Interviewer: The target is an antibiotic biosynthesis monooxygenase from bacteria, or perhaps one domain of it. The binder is a nanobody, and both chains are numbered sequentially from their first residue.
Target sequence: MTVRVVAHLRAQEGKGAVLGEALKGLIEPTRAEPGNISYELLASLDDDRDFTFVEEYQDSEALDAHMQTPHVAAAMAAMPELVDGGLDLRTYRQVG
Starting nanobody: EVQLVESGGGLVQAGGSLRLSCAASGSISSILFMGWYRQAPGKQRVVVASITSNDDTDYSNSVKGRFTISRDNAKNTVYLQMNSLKPEDTAVYYCWLIDSDFRFYWGQGTQVTVSS

Computed backbone of the complex, before any changes:
């Protein structure tokens, strides 16, 4: 059973472009992970501070492995300076 | 409410050592990631070190080989061993963490002052 992930992030005031570039840096390394099926970054059409990842992993172990990678660790260390508050990450299974 | 409490800061001469600790208290979900950053006077805050729940570590180039981050899972505590301290390490050191619900928490900071 694959795991779908939606993660919302909102940049701090004036940090939208910097956050966007930092988040783009996750794409290639994440797609190279053995258990990643897809990894897409979306930017809001109306708010340049608003970003969303849409992700899919082979199983929950693959998602756990993703969270332990060096590229995720480096990104998370940067987030307090760039992101307003935290991130809203939710996991799903597909039902339709 | 989650609270981060830093300790171990102070005044030390160049070449000396300090050990910082940061304990998470309150109703906290599992900790995924903990770290330290510092802010020197008149400078922006920068990352110093981080550690994952699997004990994978990462360090800024300015502290590699001198600082060691570690954690005690049973106590929800992260440590920063700072050896071979230099005047440029003078800063307020903040710990922070990300829990399994991806909430960010910060401590109030602890001052480290390295005199020549």
Where on the target does it sit?

Designer: On a mostly nonpolar surface. Helical residues M67, Q68, A73, M76, A77, M79 and P80 form much of it, and V83, G85, G86, L87 and L89 extend it. In the starting model, the binder's F33 in CDR1 meets A73 and M76. S53 and N54 in CDR2 meet Q68, S53 through an H-bond. From CDR3, W96, I98, F102 and F104 cover the greasy remainder, helped by framework residues V47 and W106. All of this is computed: structures and verdicts alike reflect predicted interface quality, and no experiment stands behind them.

Interviewer: The first round is F102V, in CDR3. What happens when that ring becomes a small branched side chain?

Designer: F102V is predicted to impair binding, so the starting design remains the reference. F102 touches the target's M67, M76, L87 and L89. The model finds no reliable placement for V102, so its contacts can't be read. Valine is nonpolar too, but probably too small to cover that patch.

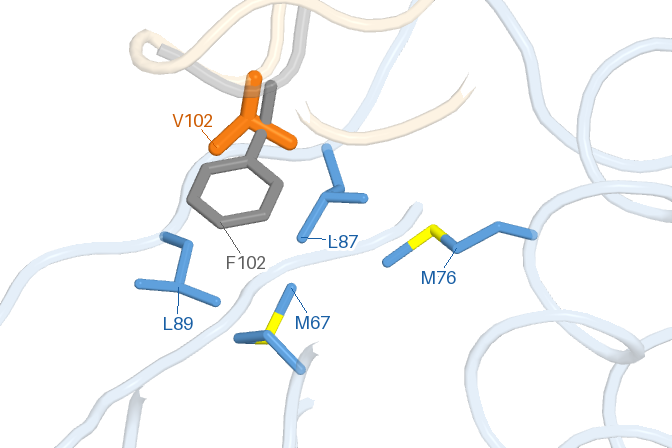
F102V, with the variant laid onto the earlier design's pose, near target residues M67, M76, L87 and L89. Each close-up shows one of several predicted models, with close polar atoms joined by dashes; some don't hold up in repeat predictions, and the text doesn't count them.

Interviewer: Next is S53T in CDR2, which adds a methyl group beside Q68.

Designer: S53T is predicted to be harmless, with no real gain, and the reference stands. S53 has an H-bond to the target's Q68, and T53 keeps it. Both side chains carry a hydroxyl, which likely explains the tie.

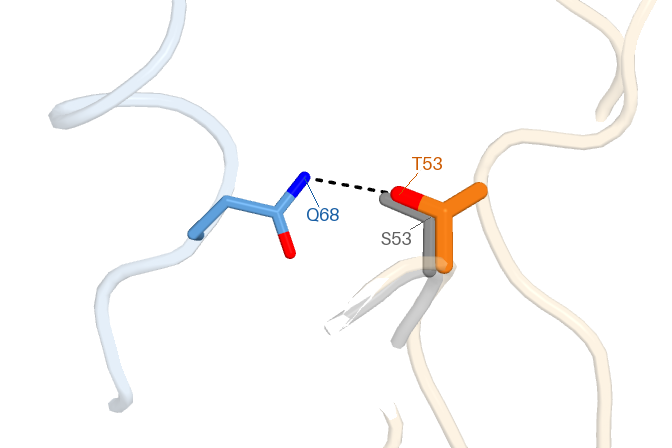
S53T beside target residue Q68.

Interviewer: One position along, N54G removes a whole side chain. How does it fare?

Designer: For N54G, predicted affinity holds about level, and the mutation is not carried forward. N54 rests against the target's Q68; G54 instead reaches Q68 with an H-bond from its own backbone. F33 also picks up a contact with V72. The backbone bond may make up for the lost side chain.

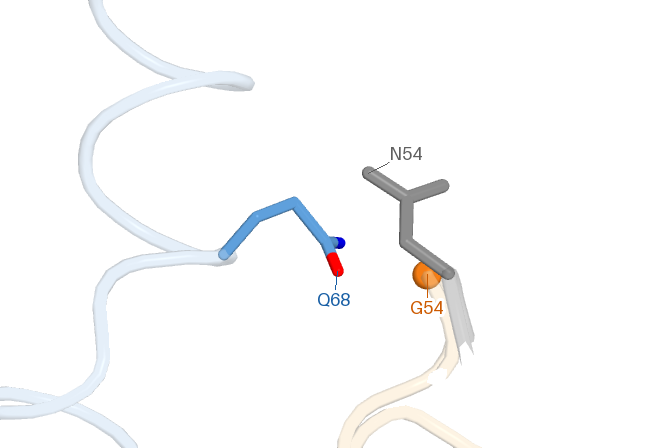
N54G beside target residue Q68.

Interviewer: Then F33P, in CDR1, which trades an aromatic ring for proline.

Designer: F33P is predicted to be harmful, and the reference keeps F33. That ring lies against the target's A73 and M76, whereas P33 has no dependable modelled position. Proline offers no aromatic surface for those two residues, which is probably part of the loss.

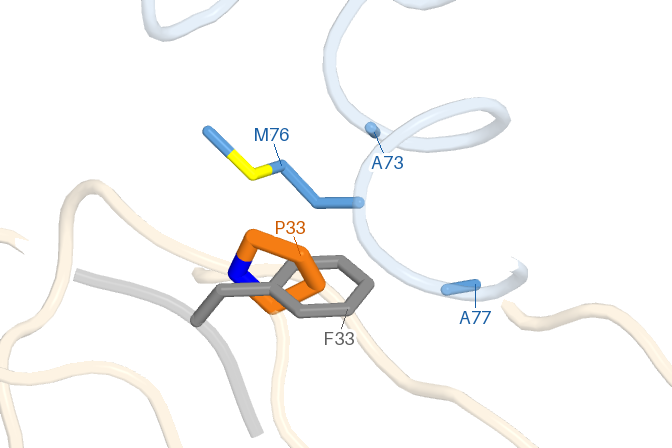
F33P near target residues A73, M76 and A77.

Interviewer: D101V, in CDR3, replaces a charge with a nonpolar side chain. Does the surface respond?

Designer: Hardly: D101V leaves predicted affinity about where it was, and the reference is unchanged. D101 only grazes the target's L87, and V101 does the same. With so little contact either way, the side chain's character seems to matter little here.

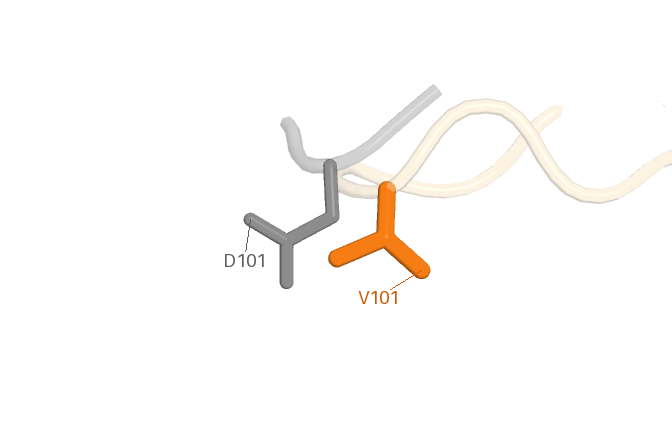
D101V, where no target residue is close enough to be drawn.

Interviewer: T52N is back in CDR2, swapping one polar side chain for another.

Designer: T52N is predicted to be neutral, so T52 stays in the reference. T52 lightly touches the target's Q68 and A73; N52 keeps only the light touch on Q68. Elsewhere, I98 gains a contact with P80. The contacts shift a little without pointing to a clear winner.

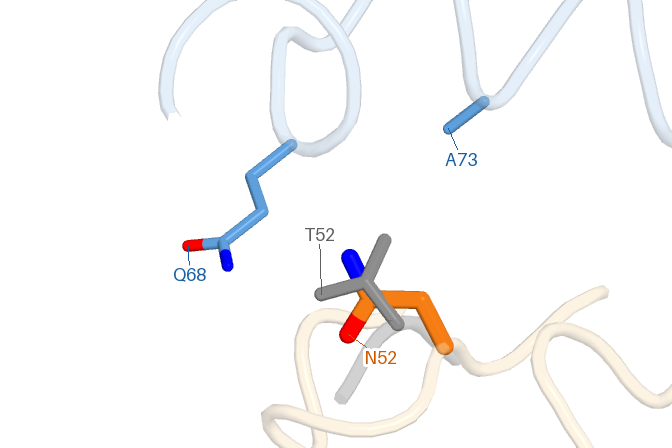
T52N near target residues Q68 and A73.

Interviewer: F104P puts proline at a CDR3 position surrounded by target residues. What follows?

Designer: F104P is predicted to impair binding, and the reference doesn't change. F104 touches six target residues: M79, P80, V83, G85, G86 and L87. P104 has no trustworthy placement in the model. The likely cost is the broad ring that fills this pocket.

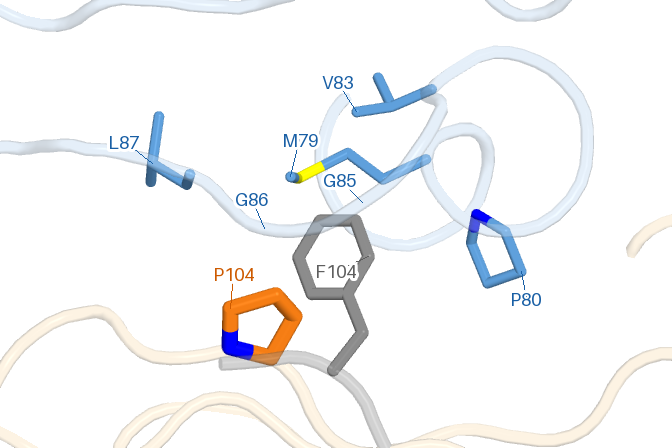
F104P near target residues M79, P80, V83, G85, G86 and L87.

Interviewer: F33Y returns to CDR1, this time keeping the ring and adding a hydroxyl.

Designer: F33Y is predicted to improve binding, and it becomes the new reference. Y33 still lies against the target's A73 and M76, as F33 does, and its side chain adds an H-bond to the backbone of M67. The gain plausibly comes from adding a polar contact without giving up the aromatic one.

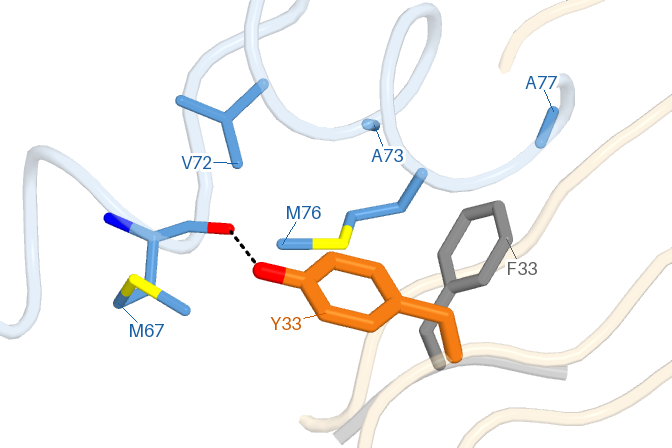
F33Y near target residues M67, V72, A73, M76 and A77.

Interviewer: On that Y33 reference, N54T revisits the CDR2 position next to Q68.

Designer: N54T is predicted to be harmless but no better, so N54 stays. N54 leans on the target's Q68; T54 does too, and adds an H-bond. That extra bond doesn't register as a gain, and the contacts don't say why.

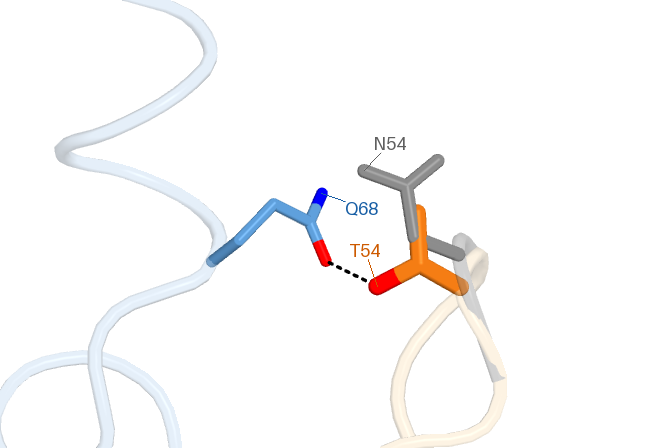
N54T beside target residue Q68.

Interviewer: F104H also revisits a position, now with a smaller, more polar ring.

Designer: Predicted affinity falls sharply with F104H, and the reference keeps F104. Besides its contacts with the target's M79, P80, V83, G85 and G86, F104 shares a backbone-to-backbone H-bond with G85. H104 has no position the model can support. A more polar ring probably suits this largely nonpolar pocket poorly.

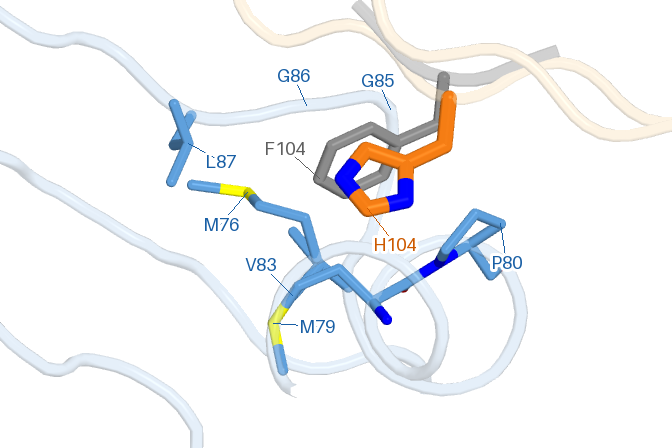
F104H, with the variant laid onto the earlier design's pose, near target residues M76, M79, P80, V83, G85, G86 and L87.

Interviewer: And F102W, which puts a larger aromatic where valine was tried?

Designer: F102W is predicted to make no real difference, and F102 is retained. Both side chains touch the target's M67, M76, L87 and L89, and both residues keep a backbone-to-backbone H-bond with L87. Either aromatic appears able to cover this patch.

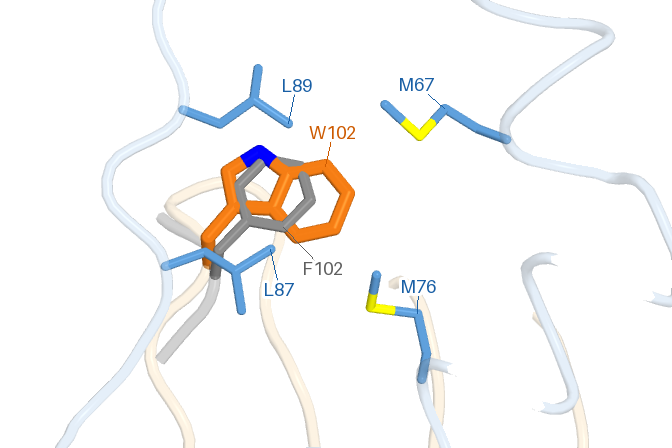
F102W near target residues M67, M76, L87 and L89.

Interviewer: D58L sits at the far end of CDR2 and exchanges a negative charge for a greasy side chain.

Designer: D58L is predicted to be helpful, and the reference now carries L58 alongside Y33. D58 has no steady contact with the target, while L58 settles against A73 and A74. I98 also gains P80. A nonpolar side chain probably suits those alanines better than a charged one.

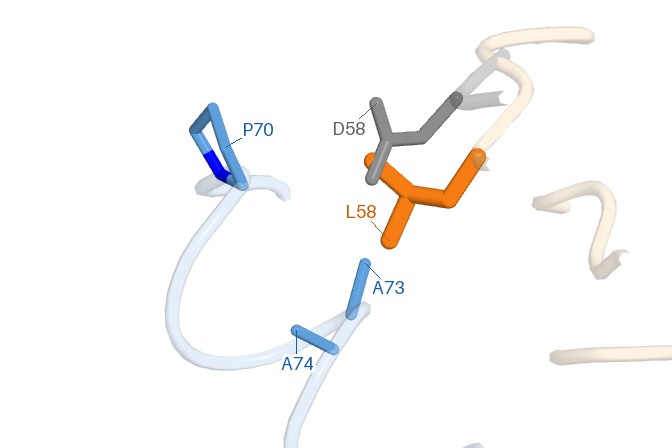
D58L near target residues P70, A73 and A74.

Interviewer: S50Y, at the start of CDR2, offers those helix alanines a much bigger side chain. Does size help?

Designer: No, S50Y is predicted to be harmful, and S50 stays in the reference. S50 only brushes the target's A73 and A77, and Y50 makes firmer contact with both. But L58 loses A73 and A74, and N54 loses its H-bond to Q68. The bulky ring may be crowding its neighbors.

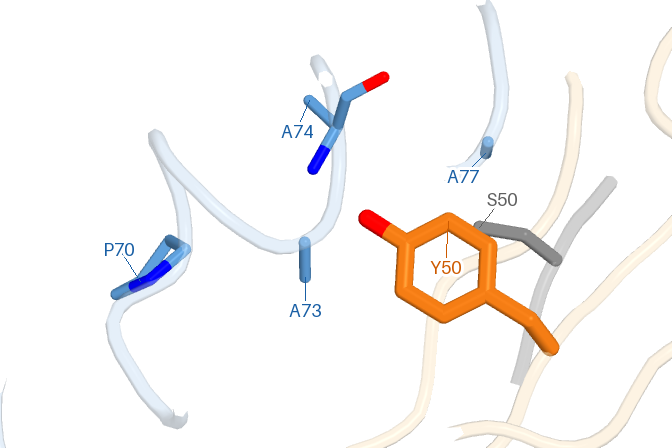
S50Y near target residues P70, A73, A74 and A77.

Interviewer: D56L is another acid-to-leucine mutation in CDR2, two positions before L58.

Designer: D56L is predicted to improve binding by a large margin, and it joins Y33 and L58 in the reference. D56 scarcely meets the target's Q68, whereas L56 rests on P70. N54 trades its side-chain H-bond to Q68 for one from its backbone. A likely reason is that leucine gives P70 a nonpolar partner where aspartate does not.

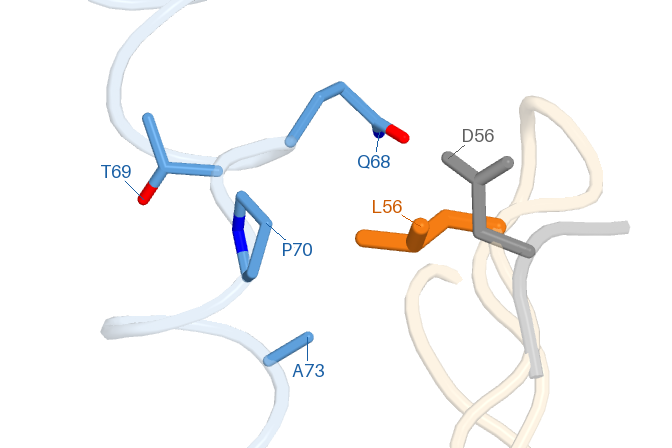
D56L near target residues Q68, T69, P70 and A73.

Interviewer: With that reference, F102Q tests a polar, non-aromatic side chain in CDR3.

Designer: F102Q is predicted to impair binding severely, so F102 remains. Q102 still touches the target's L87 and L89, but contact with M67 and M76 disappears, as does the backbone-to-backbone H-bond with L87. Y37 gains P80, which evidently doesn't compensate. A polar chain is probably a poor match for so greasy a patch.

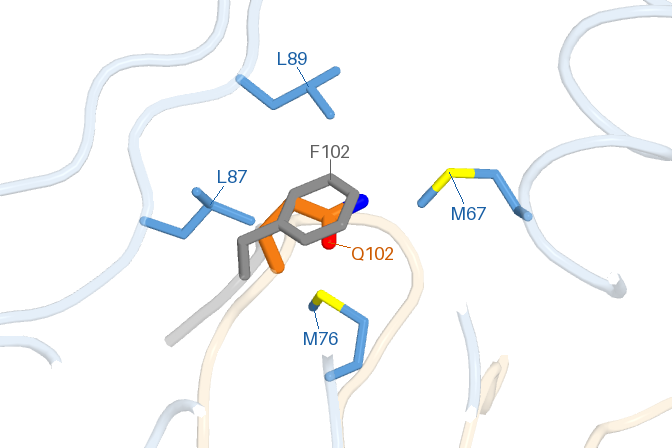
F102Q near target residues M67, M76, L87 and L89.

Interviewer: T52L now replaces the threonine near Q68 with a leucine. The last two leucines helped; what about this one?

Designer: Here predicted affinity drops steeply, and the reference keeps T52. In this reference T52 has an H-bond to the target's Q68. L52 touches Q68 and A73 but cannot make that bond with its side chain. Y37 also loses E81, I98 loses P80, and N54 swaps its backbone H-bond to Q68 for a side-chain one. Losing a polar partner for Q68 may be part of the cost.

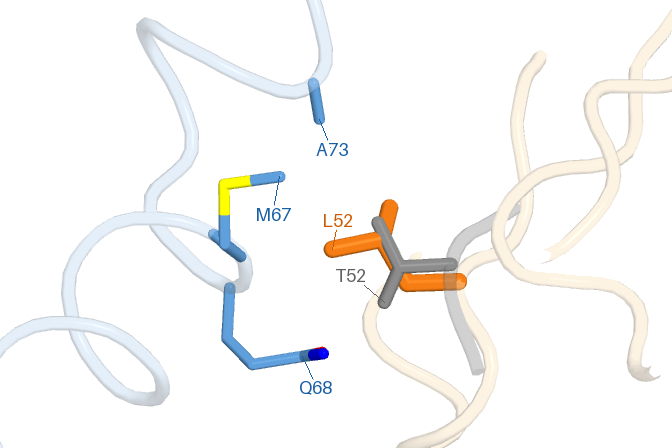
T52L near target residues M67, Q68 and A73.

Interviewer: F102W comes up again, now with L56 and L58 in place. Does the new setting change the answer?

Designer: It doesn't: F102W is again predicted to be neutral, and the reference is unchanged. W102 repeats F102's contacts with the target's M67, M76, L87 and L89, along with the backbone-to-backbone H-bond to L87. The two aromatics still look interchangeable.

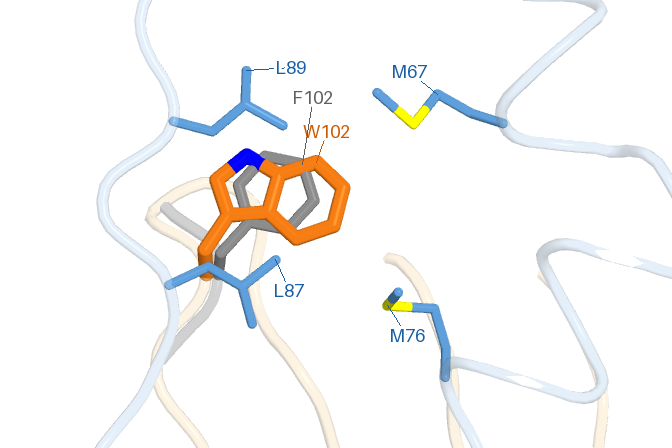
F102W, in the later reference, near target residues M67, M76, L87 and L89.

Interviewer: Which design finishes as the overall best?

Designer: The one carrying F33Y, D58L and D56L, predicted to bind far better than the starting nanobody.
Final nanobody: EVQLVESGGGLVQAGGSLRLSCAASGSISSILYMGWYRQAPGKQRVVVASITSNDLTLYSNSVKGRFTISRDNAKNTVYLQMNSLKPEDTAVYYCWLIDSDFRFYWGQGTQVTVSS

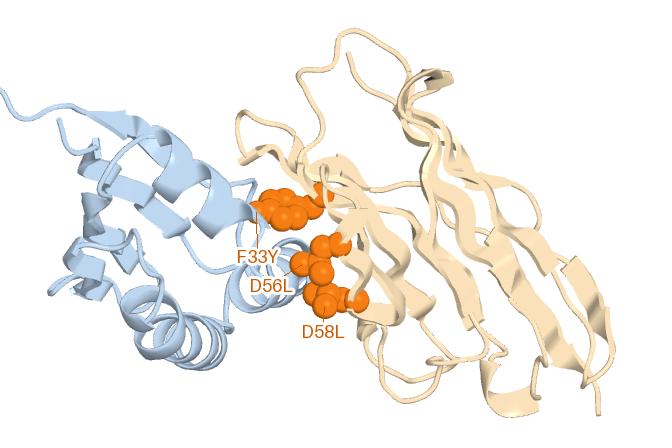
The whole final complex, with the target in pale blue, the binder in pale orange, and the side chains that differ from the start as orange spheres.

Interviewer: So what does this target want from a binder?

Designer: The predictions favor aromatic side chains at three positions. At 33, tyrosine does best, keeping the ring against A73 and M76 while bonding to the backbone of M67. At 102, phenylalanine and tryptophan serve equally, while valine and glutamine fall short. At 104, phenylalanine fills the pocket, and neither proline nor histidine replaces it.

CDR2 needs a mixture. Leucine is favored at 56, against P70, and at 58, against A73 and A74. Nearer Q68, polar side chains are the safer choice: serine or threonine at 53, and threonine or asparagine at 52, though asparagine was tried only in the starting design. Position 54 tolerates asparagine, glycine or threonine.

What to avoid is leucine at 52, bulk at 50 that may disturb neighboring contacts, and small or polar replacements for the CDR3 aromatics. The broader lesson is to match each side chain to its own neighbors: leucine is predicted to help beside proline and alanine, yet to hurt where threonine bonds to Q68.